# Fitting a nanobody to a charged site on an AAA+ ATPase domain

A surface crowded with arginines and carboxylates poses a chemical problem: its charges are comfortable in water, and a binder must compensate for any it covers. The site here, on an AAA+ ATPase domain-containing protein, mixed such charges with methionine, valine and proline across helices and loops.

Target sequence: MVGYEPCGCPGAERERQEADREEAERGAREDAERRRRAYERAGIKPRFAGAESPMAAGVMEGVRRGRGAYIFGPVGTGKSHLASAVARMAVDEGMRVRVTDMPGIIARLKGTFGTQASEEDVLAGLSRCGLLVIDDLGKEPPTDWTLTQVFRVINDRYETMRPVVVTSQYDLKALGGRLSRNGDVDTALAIVSRLSEMCAKHEMRGADRRLHVQG

Starting nanobody (VHH) sequence: EVQLVESGGGLVQPGGSLRLSCAASGFRFDLFYMSWVRQAPGKGLEWVATIDWLEDRIDYVDSVQGRFTISRDNAKKSLYLQMNSLRAEDTAVYYCARGGFGGSRSLLGFLKRGQGTLVTVSS

A model of the two together, with the target as the first chain:
């Protein structure tokens, strides 16, 4: 076949290679910025934008099928890192993700008080997203009103088999005690019962404990 | 195992219509955005349309806006593309893909997608 062929001189080839490299670098920057904005919209904090964990793939496999995860253990064992890694994967795979905590939920709901904004719209966003992540559940004892709102979200996701990923310092039995400290035991136990059925349980341990514990 | 199987492609004259279908399995279809992407002969992948699982976010590439309609049936785990007023430049292999909302063209190759269905628009 006869046609145009590059001259093959070192300058023309080097110039072509530089142009290809520049385009690839621009595309990579654009992709990184798009991912960063998507993580921010989901509520993934910037420090977790690159989160990775060896357990994240297993958790995400369940999430793709509608099963959540209850990630518990002492402070500093990587619970939020694991949850954020799963959230990042879910965003990358095309799920609408909401990462939040109890104070964040309460602040958004209270922000509708005395306005035309709908409390139901806030709750619907939490109930209908593809993946909901609730960080550090049980850190502070909730009011009865707060428990009721959390139960509505959890129960709606339970009934529709939509996954929730929860992190907590407490195993599920102890979580029940934390959530019911202000007296609404029935709602607290109902939340724990739903989480127990919805979620695979993942105990986080210190790295040194994992090295010496049989599997 | 994630599987996406496209069908409905064929030969059609300019101005004609086709309806593409995609059957999905191996994941909770109703948790994900779904997209159509296409590849014209000798060209790279091009994003065509995206729809979320609640059907409340739908977006199209400008060149098909008003001519193509993306839809889904979550109970049947199926994605559809109704293509009207077809033009020669719509000739491509069309792929059903998981995800892709707001995605860059450089990332389209990493989406989980099917084998594709060929659409040829020719006199």
């Amino acid at each position: 076949m006869v046609g145009y062929e590059p001259c093959g001189c070192p300058g023309a080839e080097r110039e072509r290679q530089e142009a290809d490299r520049e385009e690839a670098e621009r595309g990579a920057r654009e992709d990184a910025e798009r991912r960063r904005r998507a993580y921010e919209r989901a509520g993934i904090k910037p420090r977790f934008a690159g989160a990775e964990s060896p357990m994240a793939a297993g958790v995400m496999e369940g999430v793709r099928r509608g099963r959540g995860a209850y990630i518990f253990g002492p402070v500093g064992t990587g619970k939020s890192h694991l949850a954020s890694a799963v959230a990042r994967m879910a965003v990358d795979e095309g799920m609408r993700v909401r990462v939040t905590d109890m104070p964040g939920i309460i602040a958004r709901l209270k922000g509708t008080f005395g306005t035309q904004a709908s409390e139901e719209d806030v709750l619907a966003g939490l109930s209908r997203c593809g993946l909901l992540v609730i960080d550090d559940l049980g850190k502070e004892p909730p009011t009865d009103w707060t428990l009721t709102q959390v139960f509505r979200v959890i129960n709606d996701r339970y009934e529709t088999m939509r996954p929730v990923v929860v992190t907590s310092q407490y195993d599920l039995k102890a979580l029940g005690g934390r959530l019911s400290r202000n007296g609404d035991v029935d709602t607290a136990l109902a939340i724990v019962s739903r989480l127990s059925e919805m979620c695979a349980k993942h105990e986080m341990r210190g790295a040194d404990r994992r090295l010496h514990v049989q599997g | 195992e994630v599987q996406l199987v496209e069908s409905g492609g064929g030969l059609v004259q300019p101005g004609g219509s086709l309806r593409l279908s995609c059957a999905a399995s191996g994941f909770r279809f109703d948790l994900f955005y779904m997209s159509w992407v296409r590849q014209a002969p000798g060209k790279g992948l091009e994003w065509v349309a995206t729809i979320d699982w609640l059907e409340d976010r739908i977006d199209y590439v400008d060149s098909v806006q008003g001519r193509f309609t993306i839809s889904r049936d979550n109970a049947k785990k199926s994605l559809y593309l109704q293509m009207n007023s077809l033009r020669a430049e719509d000739t491509a292999v069309y792929y059903c893909a998981r995800g892709g909302f707001g995605g860059s063209r450089s990332l389209l190759g990493f989406l989980k997608r099917g084998q594709g269905t060929l659409v040829t628009v020719s006199s």

All structures and binding effects described here were computed, not measured. Numbering runs sequentially along each chain, without an antibody scheme. Each trial mutated the best design so far, the incumbent, and only an improvement replaced it.

## Trial 1: D56Y+R98H

The binder's Asp56, in CDR2, formed a salt bridge with target Arg96. Its Arg98, in CDR3, paired with target Glu93 while lying near target Arg64.

Following D56Y+R98H, the binder was predicted to bind more weakly. Tyr56 found no lasting partner, and His98 only grazed Glu93. Losing the salt bridges probably outweighed any relief from repulsion by Arg64.

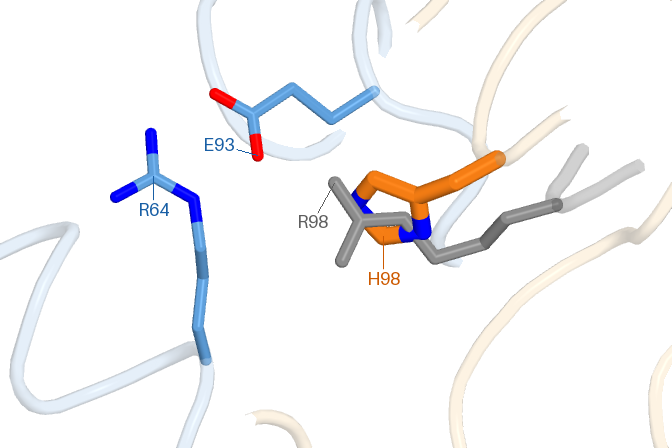
R98H beside target Arg64 and Glu93, with the old side chain gray, the new one orange and target residues blue. Each close-up shows one of several predicted models, with close polar atoms joined by dashes; the discussion ignores those that don't recur across predictions.

## Trial 2: F32V+G99H

Binder Phe32, in CDR1, rested against target Arg64, Glu93 and Met95, while Gly99 in CDR3 brushed target Glu93 and Gly94.

What F32V+G99H did to predicted binding was weaken it greatly. Val32 reached only Gly94, His99 made little contact, and binder Arg28 lost its backbone hydrogen bond to Arg64. Valine may have been too small to fill the ring's place.

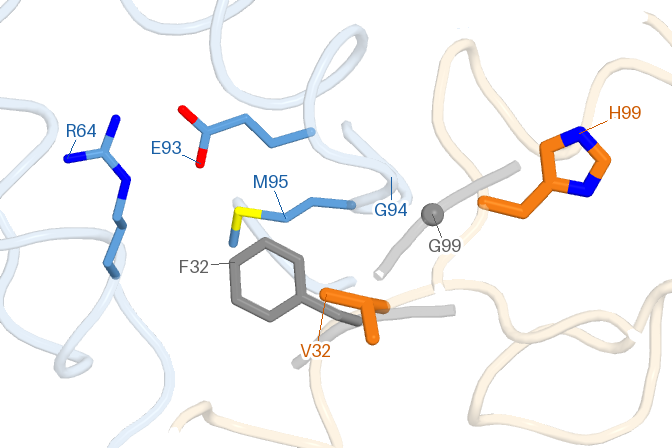
F32V+G99H with target Arg64, Glu93, Gly94 and Met95.

## Trial 3: L31R+D52K

Leu31 in the binder's CDR1 nestled among target Met95, Arg162 and Pro163, and Asp52 in CDR2 paired with target Arg96.

The sequence containing L31R+D52K was computed to bind far more loosely. It could not be placed reliably, so there were no new contacts to interpret. Plausibly, the added positive charges were unwelcome beside the target's arginines.

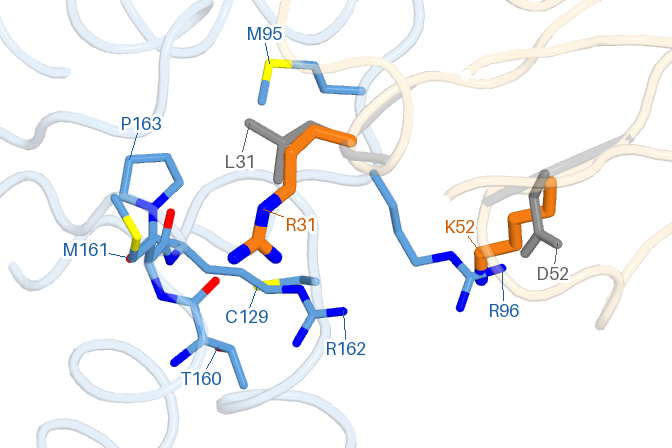
L31R+D52K laid onto the earlier design's pose, near target Met95, Arg96, Arg162 and Pro163.

## Trial 4: G26D+G99D

Binder Gly26, in CDR1, had no regular partner, and Gly99 lightly touched target Glu93 and Gly94.

The G26D+G99D mutant looked like a large step backward in the predictions. Asp26 stayed free, Asp99 skimmed Gly94, and binder Phe32 lost contact with target Arg64. An acid near Glu93 may have been repelled, or the loops may have needed glycine's flexibility.

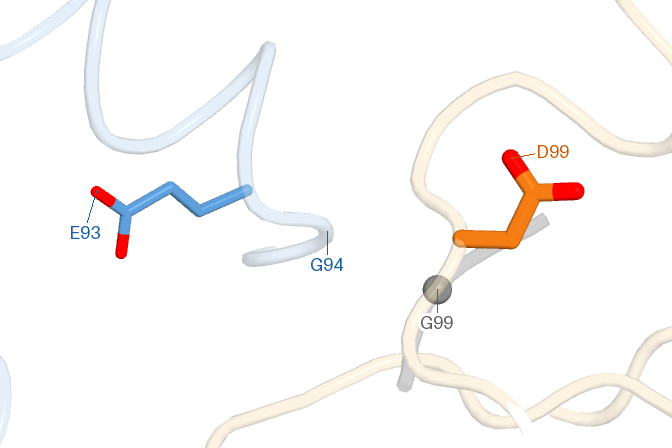
G99D beside target Glu93 and Gly94.

## Trial 5: W53E+R57S

In the binder's CDR2, Trp53 lay against target Arg128 and Cys129, hydrogen bonding to the Arg128 backbone. Binder Arg57 pressed against the similarly charged target Arg96.

Between W53E+R57S and the incumbent, the predicted advantage went to the variant, and both mutations were carried forward. Glu53 formed a salt bridge with Arg96, binder Asp56 gave up its own, and Ser57 made no lasting contact. Better charge matching around Arg96 probably more than repaid the lost tryptophan contacts.

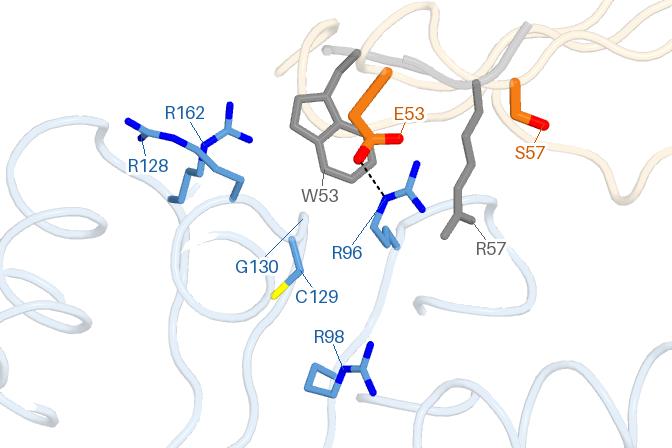
W53E+R57S with target Arg96, Arg128 and Cys129.

## Trial 6: F32Y+G100I

Binder Phe32 still lay against target Arg64, Glu93 and Met95, whereas Gly100 in CDR3 had no settled contact.

Following F32Y+G100I, the binder was expected to bind much more weakly. Tyr32 hydrogen bonded to Glu93 but left Arg64, and Ile100 scarcely reached target Gly94. The backbone bond from binder Arg28 to Arg64 also disappeared, suggesting that the added bulk displaced CDR1.

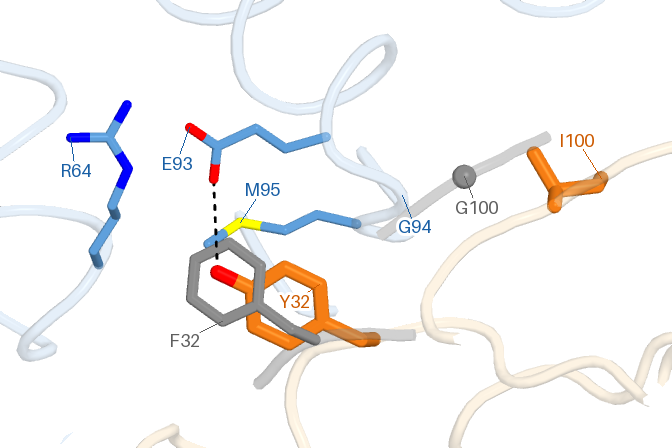
F32Y+G100I with target Arg64, Glu93, Gly94 and Met95.

## Trial 7: F32T+E53Q

These mutations removed the binder's Phe32 ring from target Arg64, Glu93 and Met95, and neutralized Glu53, a partner of target Arg96.

Their computed effect on binding was to weaken it sharply. No dependable arrangement of the complex emerged. Giving up aromatic packing and a salt bridge together was a plausible cause.

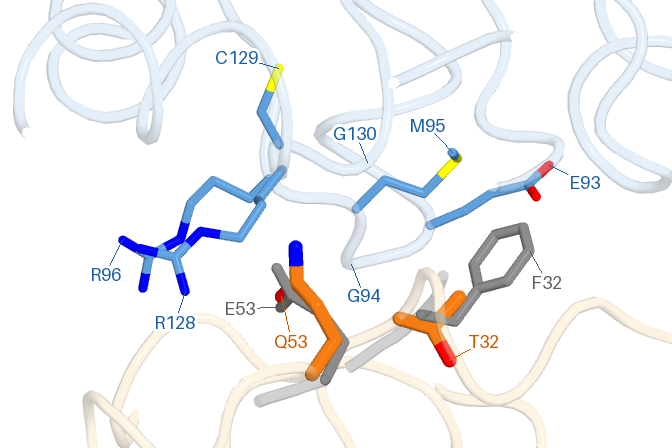
F32T+E53Q near target Glu93, Met95 and Arg96.

## Trial 8: F32Y+E53Y

Tyrosines replaced binder Phe32, which touched target Arg64, Glu93 and Met95, and binder Glu53, which paired with target Arg96.

The sequence containing F32Y+E53Y was predicted to bind more loosely. Tyr53 moved to target Arg128 and Arg162, leaving no salt bridge at that position. Tyr32 again gained a hydrogen bond to Glu93 as binder Arg28 lost its backbone bond to Arg64, hinting that even an added hydroxyl shifted CDR1.

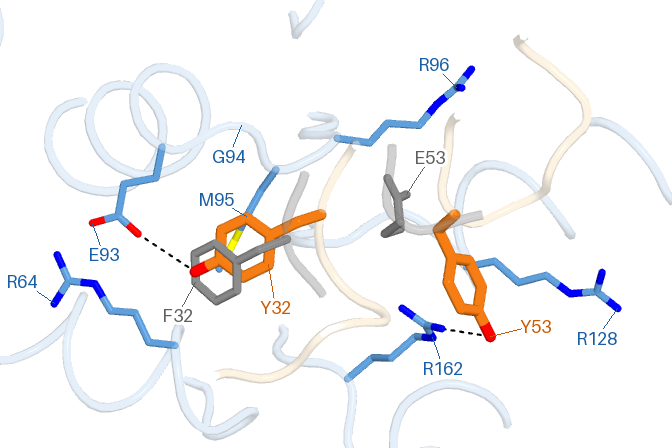
F32Y+E53Y with target Arg64, Glu93, Arg96, Arg128 and Arg162.

## Trial 9: Y33F+G103R

Tyr33 in the binder's CDR1 shared a backbone hydrogen bond with target Gly94. In CDR3, the Gly103 backbone bonded to target Arg34.

The Y33F+G103R mutant looked like an improvement in predicted binding and became the incumbent. Phe33 kept the Gly94 bond and also leaned on target Arg96, while Arg103 lay along Arg34 despite their like charges. Extra packing against these arginines may explain the gain, though neither mutation was tested alone.

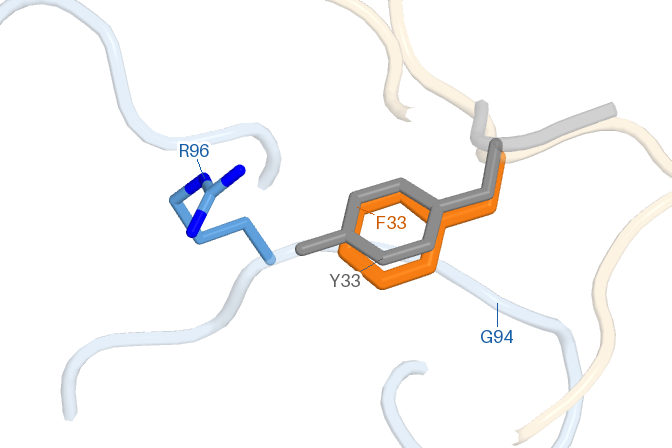
Y33F beside target Gly94 and Arg96.

## Trial 10: E53D+F101L

Binder Glu53 paired with target Arg96, and Phe101 in CDR3 covered target Arg35, Ala38, Val91 and Asp92.

E53D+F101L against the incumbent was a predicted tie, so the incumbent stayed. Asp53 preserved the salt bridge, suggesting that charge mattered more than length there. Leu101 only brushed target Arg34 and Val91, and the contacts did not explain why that loss was tolerated.

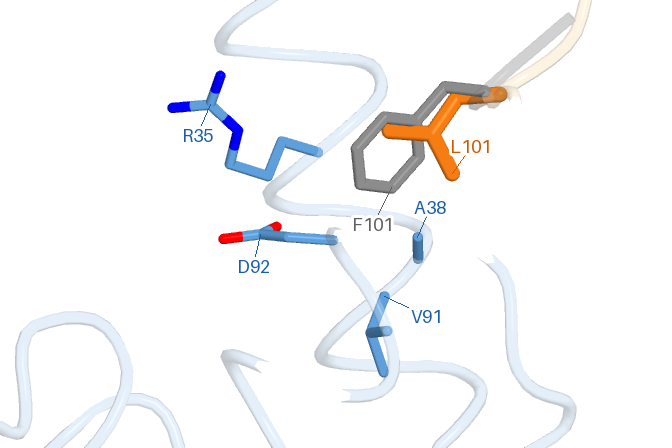
F101L with target Arg35, Ala38, Val91 and Asp92.

## Trial 11: L31Y+S106T

Binder Leu31 sat among target Met95, Arg162 and Pro163. Ser106 in CDR3 hydrogen bonded to target Asp31 through backbone and side chain.

Following L31Y+S106T, modelled binding was far weaker. Tyr31 reached target Gly66 and the Met161 backbone, but binder Arg28 lost its bonds to the backbones of target Arg64 and Met161. Thr106 let go of Asp31. The larger ring may have crowded Arg28 aside while CDR3 loosened.

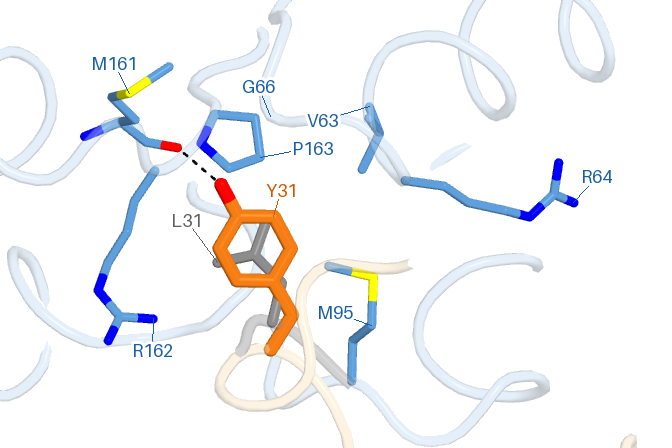
L31Y with target Gly66, Met95, Met161, Arg162 and Pro163.

## Trial 12: L31V+R98K

Conservative replacements altered binder Leu31, against target Met95, Arg162 and Pro163, and binder Arg98, paired with target Glu93.

What L31V+R98K did to computed binding was weaken it severely. Val31 retained only Met95, and Lys98 lost the salt bridge while remaining near target Arg64. Both shorter side chains apparently lacked the necessary reach.

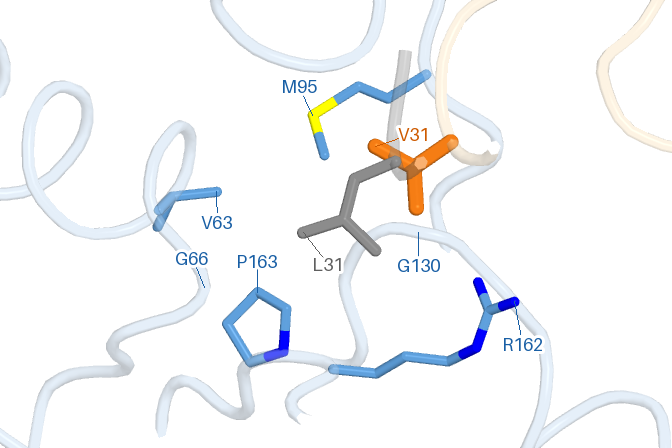
L31V with target Met95, Arg162 and Pro163.

## Trial 13: F32K+S106R

Positive charges replaced binder Phe32, which touched target Arg64, Glu93 and Met95, and binder Ser106, which bonded to target Asp31.

The sequence containing F32K+S106R was expected to bind much more loosely. Lys32 formed a salt bridge with Glu93 but sat near Arg64, and Arg106 found no stable partner. An ion pair beside a like charge was probably poor compensation for the lost packing and hydrogen bonds.

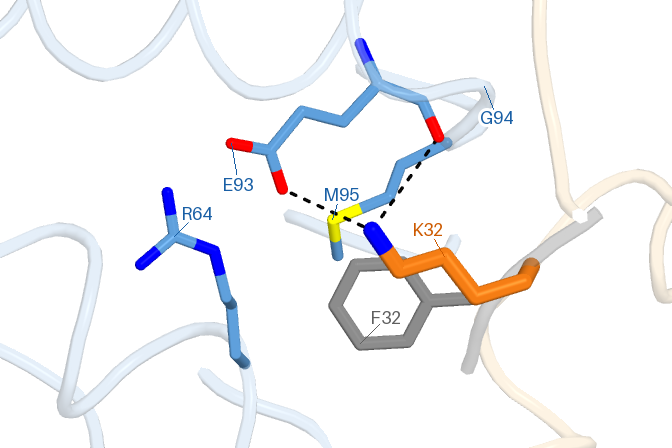
F32K with target Arg64, Glu93, Gly94 and Met95.

## Trial 14: E53V+S104L

Binder Glu53 held target Arg96, while Ser104 in CDR3 only skimmed target Asp31 and Arg34.

The E53V+S104L mutant looked like a major step backward in predicted affinity. Leu104 settled against Asp31 and Arg34, but Val53 left Arg96 and merely grazed target Arg128. The missing salt bridge was a likely cost, and covering charges with leucine may have added another.

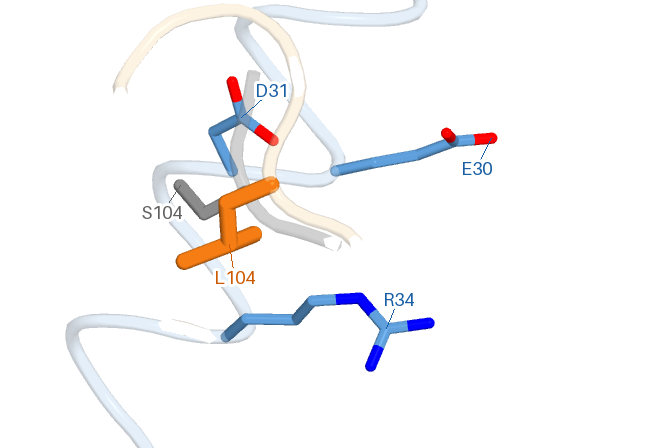
S104L beside target Glu30, Asp31 and Arg34.

## Trial 15: R28N+S104R

Arg28 in the binder's CDR1 stretched across target Arg64, Arg65 and Met161, hydrogen bonding to the target backbone at Thr160 and Met161. Binder Ser104 lightly touched target Asp31 and Arg34.

Between R28N+S104R and the incumbent, the computed advantage went to the incumbent. Asn28 kept the backbone bond to Arg64 and contact with Arg65, while Arg104 met target Gly27. Asparagine was presumably too short to reach Thr160 and Met161.

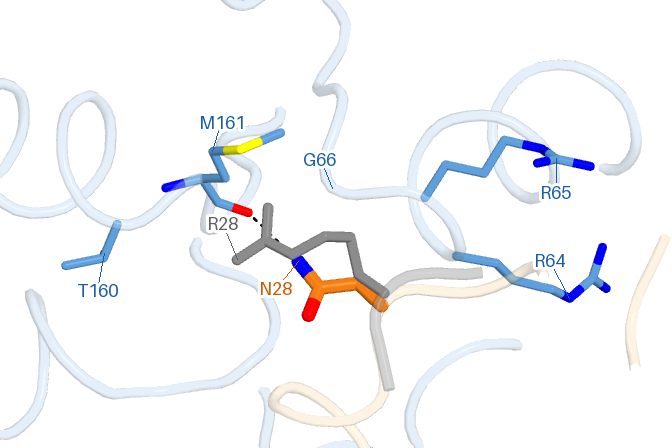
R28N with target Arg64, Arg65, Thr160 and Met161.

## Trial 16: G102W+L107G

In the binder's CDR3, Gly102 had no consistent contact, and Leu107 just reached target Arg35.

Following G102W+L107G, the binder was predicted to bind more strongly and became the incumbent. Trp102 lay against target Asp31 and Asp92, hydrogen bonding to the Asp92 backbone, and Gly107 brushed Asp31. Binder Phe27 also gained contact with target Arg64. The indole probably filled unused space, while glycine may have helped the loop adjust.

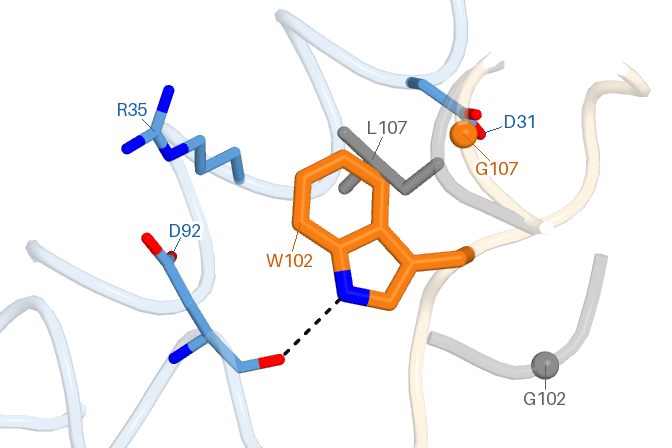
G102W+L107G near target Asp31, Arg35 and Asp92, with the old binder laid onto the new pose.

## Trial 17: F101I+W102F

Binder Phe101 spanned target Arg34, Arg35, Ala38, Val91 and Asp92, while its neighbor Trp102 touched target Asp31 and Asp92.

What F101I+W102F did to predicted binding was leave it about as it was, so the incumbent remained. Ile101 kept Arg35 and Val91 and bonded through its backbone to Arg34. Phe102 lost the indole hydrogen bond but covered Asp31, Arg35 and Asp92. Bulk may have mattered more here than exact identity.

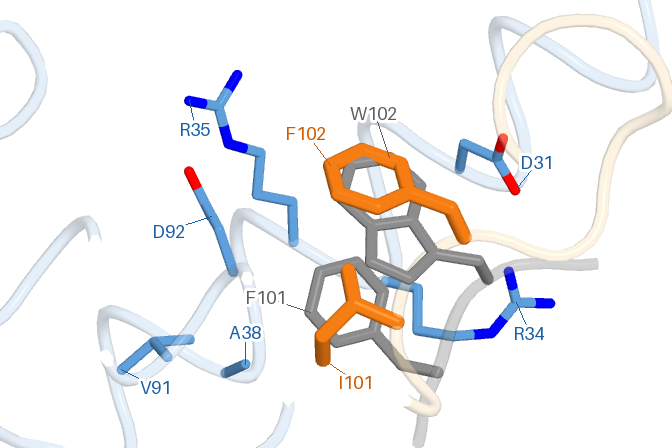
F101I+W102F with target Asp31, Arg34, Arg35, Val91 and Asp92.

## The final design: Y33F+W53E+R57S+G102W+G103R+L107G

The best design came from trial 16, retained the mutations of trials 5 and 9, and was predicted to bind far better than the start.

Final sequence: EVQLVESGGGLVQPGGSLRLSCAASGFRFDLFFMSWVRQAPGKGLEWVATIDELEDSIDYVDSVQGRFTISRDNAKKSLYLQMNSLRAEDTAVYYCARGGFWRSRSGLGFLKRGQGTLVTVSS

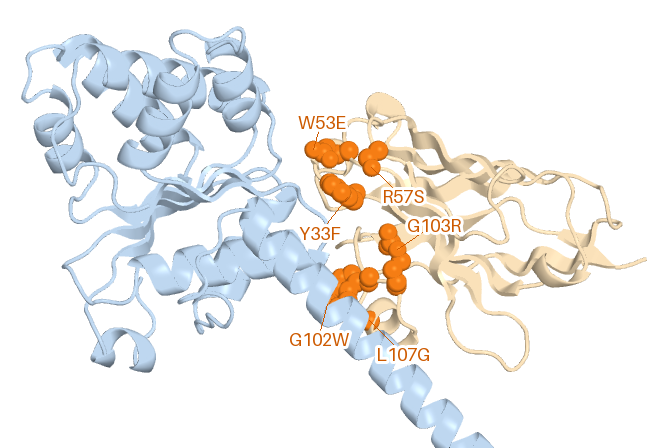
The final complex, with the target pale blue, the binder pale orange and side chains that differ from the start as orange spheres.

## What this target wanted from a binder

Because mutations came in pairs, preferences at single positions remained inferences. In the binder's CDR1, the predictions favored a close fit: a long Arg28 reaching the target backbone, Leu31 and Phe32 against target Met95, and an aromatic residue at 33 over target Gly94. In CDR2, they favored acids at 52 and 53 facing target Arg96, without a competing arginine at 57. In CDR3, they favored Arg98 paired with target Glu93, bulky hydrophobic residues at 101 and 102, and Arg103 along target Arg34.

The predictions argued against resizing or charging binder positions 31 and 32, replacing the glycines at 99 and 100, or removing the acids at 52 and 53. A new hydrogen bond or salt bridge did not rescue variants that disturbed the fit of CDR1.